# Mutating a minibinder against a GrpB family protein

This site on a GrpB family protein from Anaerolineaceae posed a mixed chemical problem: an exposed strand edge lay beside a partly hydrophobic helix, with acidic and basic side chains around both. A binder had to cover the nonpolar surface while compensating any polar groups it took out of water.

Target sequence: MLVADAAIGIILEELTEVWIEHIGSTAVPGLAGSGIIDLMLISSPDQIEPVQKALDRLGFQQPHPNDPLSSTPLVRVASMPYEGKSYLINLYIVDKDSPRVNQFRTFRDRLRLDPAFRSAYQDLKRSFFARGSLSPSEYTRVKSEFIQRALS

Starting minibinder, 93 residues: DERRRRRLRRAFARLYRLAKRYVRENYGDEFSLDSVRVSNSGELRVEFAKPDGSTYISAVIEYDIDTGSYSIEYYREYRDEDGNYVRELIGVR

Co-folded model of the target and the binder:
Amino acid sequence: MLVADAAIGIILEELTEVWIEHIGSTAVPGLAGSGIIDLMLISSPDQIEPVQKALDRLGFQQPHPNDPLSSTPLVRVASMPYEGKSYLINLYIVDKDSPRVNQFRTFRDRLRLDPAFRSAYQDLKRSFFARGSLSPSEYTRVKSEFIQRALS
Amino acid sequence: DERRRRRLRRAFARLYRLAKRYVRENYGDEFSLDSVRVSNSGELRVEFAKPDGSTYISAVIEYDIDTGSYSIEYYREYRDEDGNYVRELIGVR
């Protein structure tokens, strides 16, 4: 969790007029996970381009074309060293009026509040890791199905 | 004008770290960072959540870029047994 705190501190050195939330499974203390940090950055539509430029100056990059995230709009990725390890950060830039804001919040809040949903997600991740490597499309499909169930 | 924005951003980065320190020292690892909101008007809000999302600690920060002075109010926020939203001042700086 301290990695997310540090990453946000760095982002605040370049940006104001934004709302940043820790989302995804790393926003749920005690939940086993991949170690990839998911952050949502909410801004008004007219600030999205300046936000992207600021993130580029900080060293965030567009996802590699082969990454499943490359099909996700307005996402930036970074690798951040912390206490001798390297952590991956996915930063989702979201228009404040986008339904994605509530989708990200609902998923995180269900992981926090619903033990059965949390256990189901952990079982899914264990099966994912037990297979060794999955194709990018298979990973995306599995995760999307689970997020869709959280929205229903 | 860019000089003002840079000073504001630098101040917010410092105040953000101060709020994290206060919550860590007073509540330990019970709360983790949930969200940060910053504005060009000198307002910064940092929210920390319990693992189950039932309780938040909010640091509500105002920074006056012209004087360099600031204030921080710390709140505990939760819903009671009847579902009513409760916001309780627990600290100031």

All structures were computed, and each binding verdict came from assessing those models, with nothing measured. The starting binder met the target mainly through its first helix and first strand. Each candidate added one mutation to the parent, the best design at that point.

## V36A

Binder Val36, in the first strand, rested against target Ile8 and Leu12 and paired its backbone with Ile20. The prediction for V36A was strongly affinity-reducing, and the parent was retained. The binder could no longer be placed reliably, which suggested that valine's branched side chain had anchored it on the hydrophobic patch.

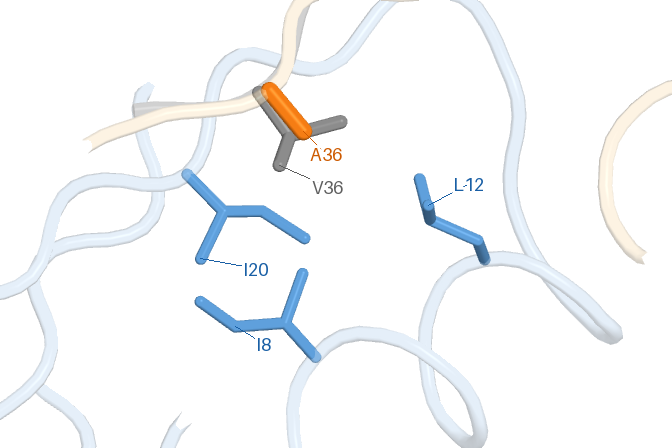
V36A, with the old side chain gray, the new one orange, and target Ile8, Leu12 and Ile20 blue. In every panel, a dashed line is a polar contact in that particular model; some don't hold up in repeat predictions, and the text doesn't count them.

## R9A

In the binder's first helix, Arg9 hydrogen-bonded to the target's Glu13 backbone and lay along Glu14, Leu15 and Thr16. R9A gave a predicted affinity gain and was carried forward. Alanine only grazed the target, but binder Arg5 now reached the Glu14 backbone and binder Ala13 met Leu12. Removing a long side chain may have let the helix settle better.

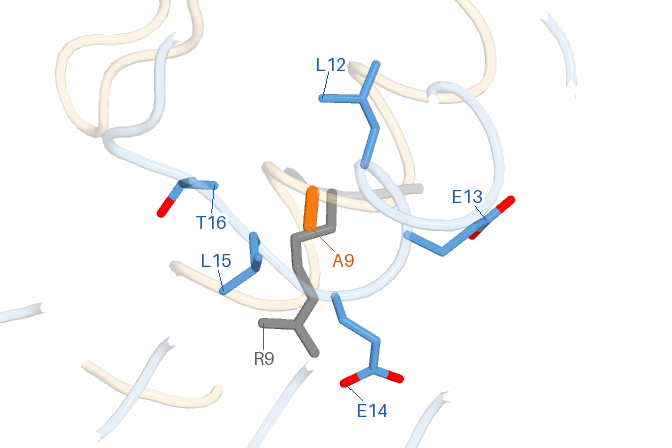
R9A beside target residues Leu12 through Thr16.

## D34N

Binder Asp34, in the first strand, paired its backbone with target His22 and formed salt bridges with Arg108 and Arg112. Compared with the parent, D34N was predicted to enhance affinity, and it was adopted. Asparagine kept the pairing and hydrogen-bonded to both arginines. A neutral amide costs less to dehydrate than a carboxylate, which may have outweighed the lost charge attraction.

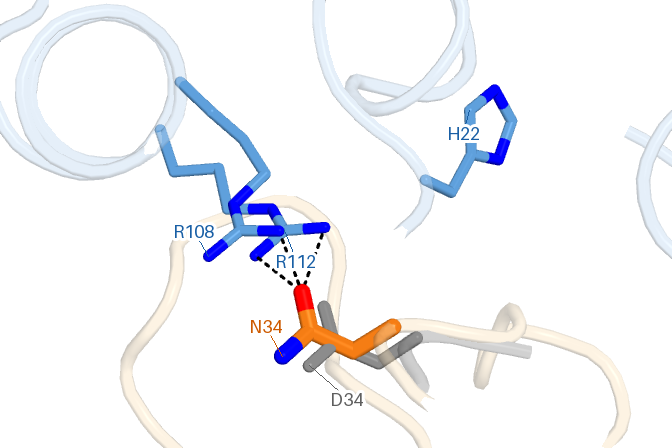
D34N with target His22, Arg108 and Arg112.

## S35L

Next along the binder strand, Ser35 sat against target Glu21. The S35L candidate was predicted to be a far weaker binder than the parent and was dropped. Leucine touched Trp19 as well as Glu21, while backbone pairing shifted farther along the strand. A bulky nonpolar group beside the glutamate may have disturbed the strand's fit.

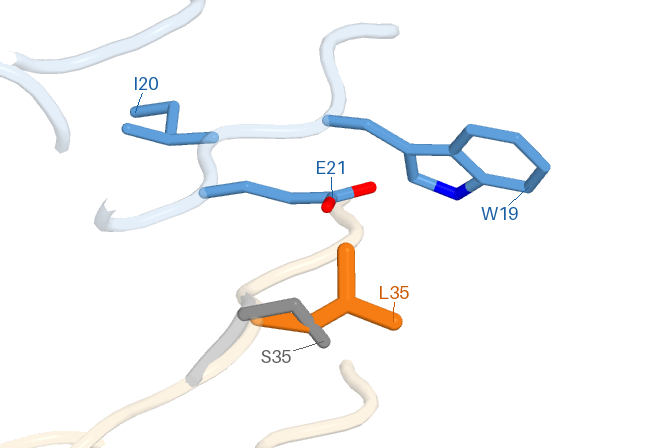
S35L with target Trp19, Ile20 and Glu21.

## S39D

At the strand's end, binder Ser39 shared a backbone hydrogen bond with target Thr16. Modelled affinity after S39D was about unchanged, so the parent stayed. Aspartate had no persistent partner. Binder Val38 lost packing while binder Arg17 gained a hydrogen bond to the target's Gly9 backbone, and these changes perhaps cancelled.

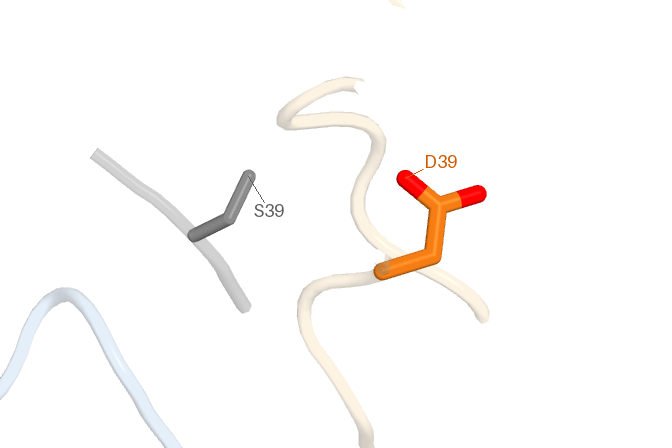
S39D, with the old binder laid onto the new pose and no target residue near enough to draw.

## A49V

Ala49, in the binder's second strand, only brushed target Arg112. The computed verdict on A49V was affinity-enhancing, and it joined R9A+D34N in the parent. Valine's contact with Arg112 was equally faint and did not explain the gain. Binder Phe12 regained an earlier contact with target Thr16, and valine's preference for strands may have steadied the fold.

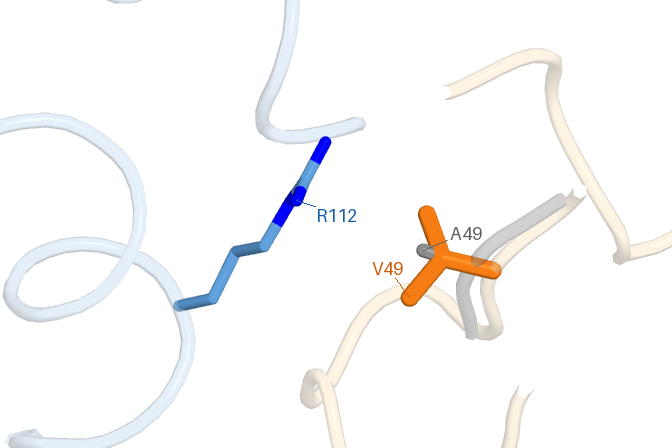
A49V near target Arg112.

## S39T

In this parent, binder Ser39 lightly touched target Thr16 and Glu17. S39T led to predicted affinity parity and was not kept. Threonine skimmed Glu17 alone. As with aspartate, the side chain here seemed to contribute little.

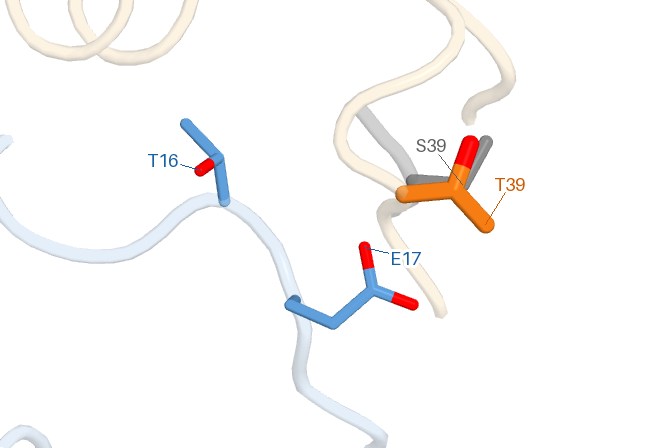
S39T with target Thr16 and Glu17.

## S35F

Binder Ser35, still against target Glu21, was changed to phenylalanine. Relative to the parent, S35F was predicted to reduce affinity, so serine stayed. Like leucine, the ring added contact with target Trp19, while binder Val38 lost its hold on target Leu12. Both results suggested a poor fit for large hydrophobic groups, although size alone could not explain why leucine fared worse.

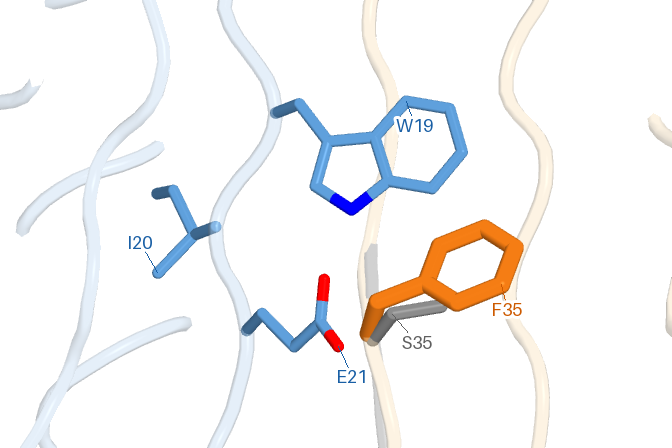
S35F with target Trp19, Ile20 and Glu21.

## L33I

Binder Leu33, early in the first strand, leaned on target Asp5 and Ile8. The L33I candidate was expected to bind about as well as the parent and was not adopted. Isoleucine kept those contacts, reached Ala4 and hydrogen-bonded through its backbone to Asp5. Either aliphatic shape appeared adequate.

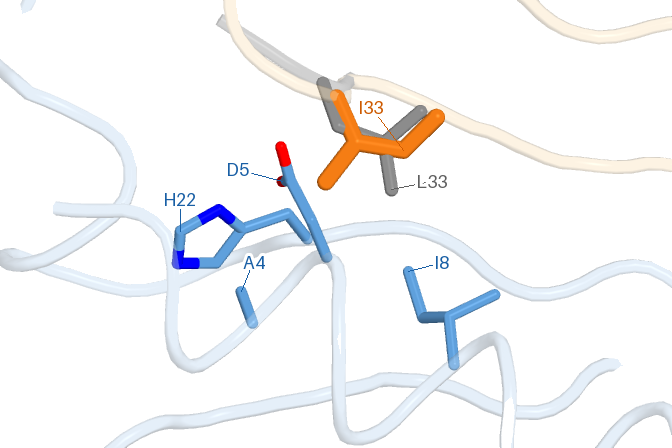
L33I with target Ala4, Asp5, Ile8 and His22.

## R24K

Arg24, in the binder's first helix, had no lasting target contact in the parent. Predicted affinity after R24K was essentially unchanged, and arginine remained. Lysine found no partner either, consistent with a charge-preserving swap at the periphery.

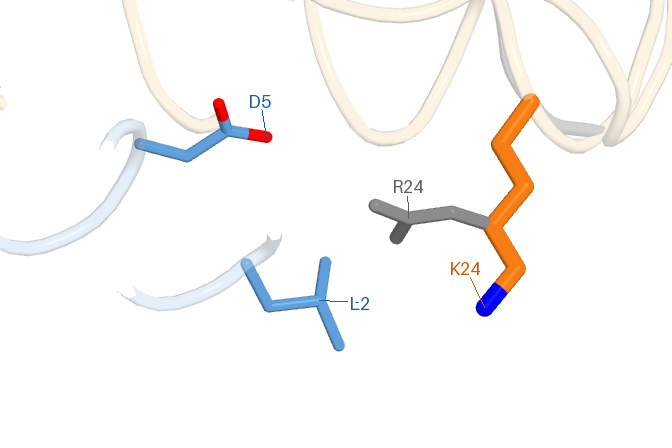
R24K with target Leu2 and Asp5.

## R5Y

Binder Arg5, early in the helix, hydrogen-bonded to the target's Glu14 backbone, touched Thr16 and lay near the like-charged Arg57. R5Y was annotated as affinity-neutral in the prediction and set aside. Tyrosine merely grazed Thr16. Relief of charge repulsion may have offset the lost hydrogen bond.

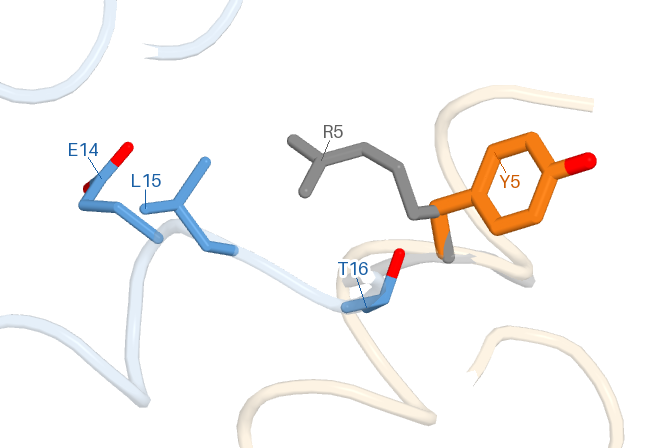
R5Y with target Glu14, Leu15 and Thr16.

## L8F

One helical turn along, binder Leu8 nestled against target Thr16. L8F produced a predicted affinity loss and was discarded. Phenylalanine scarcely reached Thr16, and binder Phe12 and Asn40 also lost interactions with that threonine. The rigid ring probably fitted this junction less well than leucine.

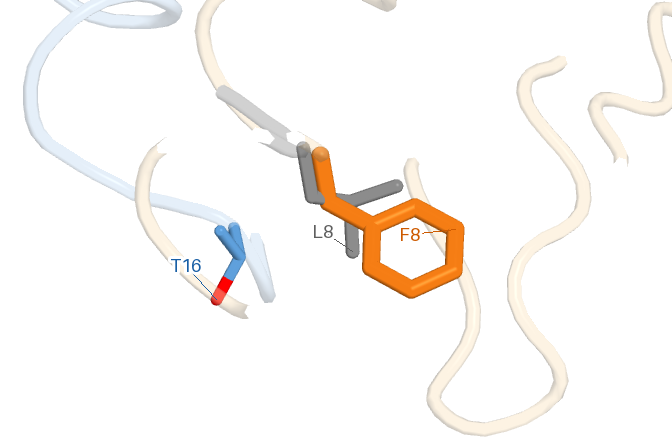
L8F beside target Thr16.

## F31Y

Phe31 lay in a binder loop without consistent target contact. F31Y was predicted to preserve affinity, and the parent stood. Tyrosine also stayed unengaged, so its added hydroxyl apparently offered the interface nothing.

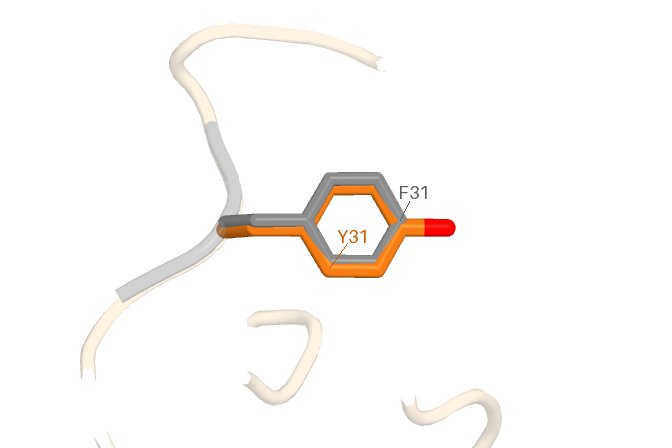
F31Y, with no target residue close enough to draw.

## K20P

Binder Lys20, within the first helix, lay against target Asp5. Versus the parent, K20P was modelled as the weaker binder and was rejected. Proline made only marginal contact with Asp5, and binder Ala9 and Phe12 lost their packing against the target. Proline lacks the backbone NH that a helix needs and likely distorted this one.

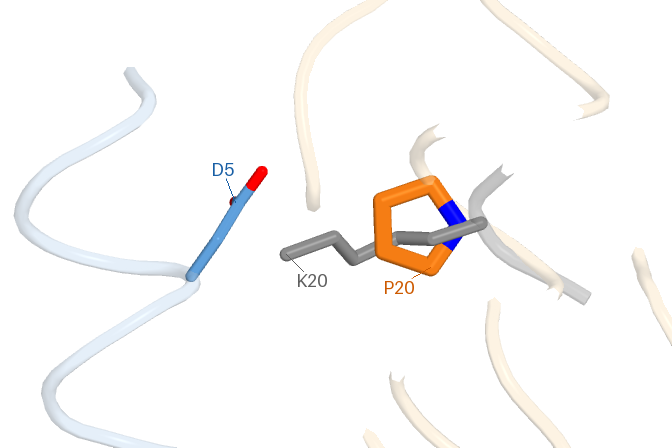
K20P beside target Asp5.

## L33H

Histidine replaced binder Leu33, which had contacted target Asp5 and Ile8. Computed affinity after L33H was reduced, so leucine stayed. Histidine touched only Ile8, binder Tyr16 lost its hydrogen bond to the Asp5 backbone, and binder Val36 left Ile8. Since isoleucine had been tolerated, this patch seemed to prefer an aliphatic group to a polar ring.

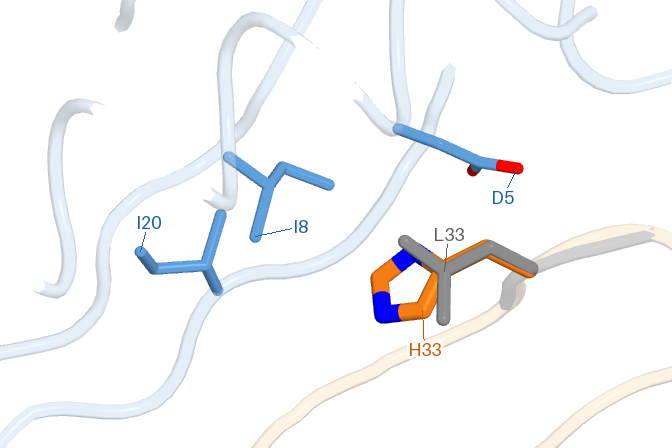
L33H with target Asp5, Ile8 and Ile20.

## V38T

Binder Val38, in the first strand, touched target Leu12, Thr16, Glu17 and Val18 and paired its backbone with Val18. The prediction for V38T was affinity-enhancing, and the candidate became the parent. Threonine kept the pairing and packing with Val18 and added hydrogen bonds to the Thr16 and Val18 backbones. Its hydroxyl probably satisfied polar groups that valine could only cover, outweighing binder Asn40's lost backbone bond to Thr16.

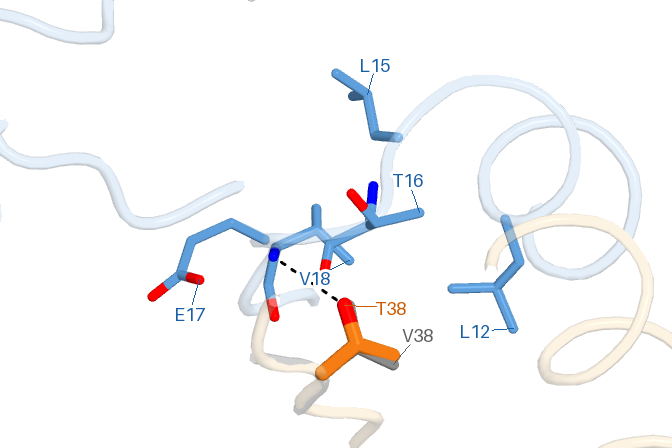
V38T with target Leu12, Leu15, Thr16, Glu17 and Val18.

## R5N

Binder Arg5 still bonded to the target's Glu14 backbone and touched Thr16. R5N returned predicted affinity parity and was not carried forward. Asparagine only brushed Thr16, while binder Ala13 gained contact with target Glu13. Together with R5Y, this suggested that arginine's contacts were dispensable.

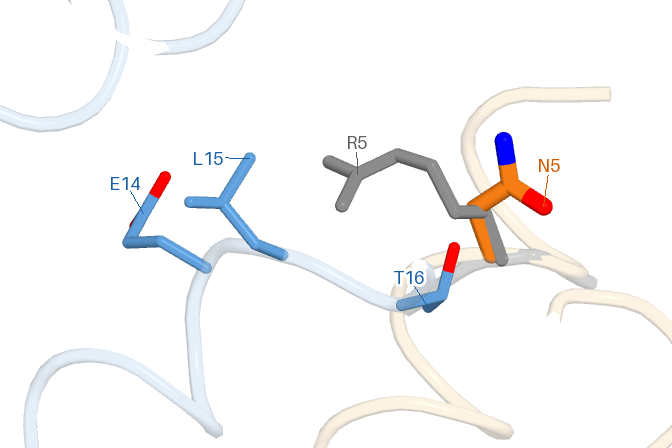
R5N with target Glu14, Leu15 and Thr16.

## The resulting design and the target's preferences

The best design was R9A+D34N+V38T+A49V. It had a confidently modelled interface and was predicted to bind far better than the start.

Final sequence: DERRRRRLARAFARLYRLAKRYVRENYGDEFSLNSVRTSNSGELRVEFVKPDGSTYISAVIEYDIDTGSYSIEYYREYRDEDGNYVRELIGVR

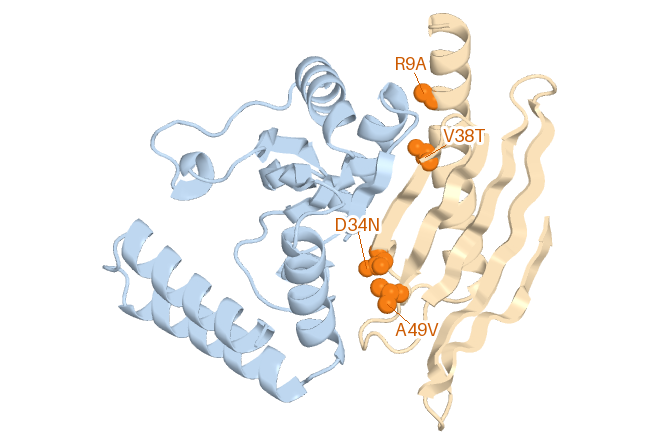
The final complex, with the target pale blue, the binder pale orange and the mutated side chains as orange spheres.

The predictions favored a binder strand paired with the target's edge at Val18, Ile20 and His22, with aliphatic side chains covering target Ile8 and Leu12. On the binder, that meant valine at 36 and leucine or isoleucine at 33. Neutral polar residues suited nearby strand positions: asparagine at 34 facing the target's arginines, a small serine at 35 beside target Glu21, and threonine at 38 bonding to target backbone.

Elsewhere on the binder, the models preferred leucine at 8 and a compact alanine at 9 in the helix, and valine at 49 in the second strand. Binder Tyr16 also covered the hydrophobic patch but was never varied, while positions 5, 24, 31 and 39 tolerated the mutations tried. The predictions argued against trimming 36 to alanine, large hydrophobic groups at 35, histidine at 33, phenylalanine at 8 and proline within the contacting helix.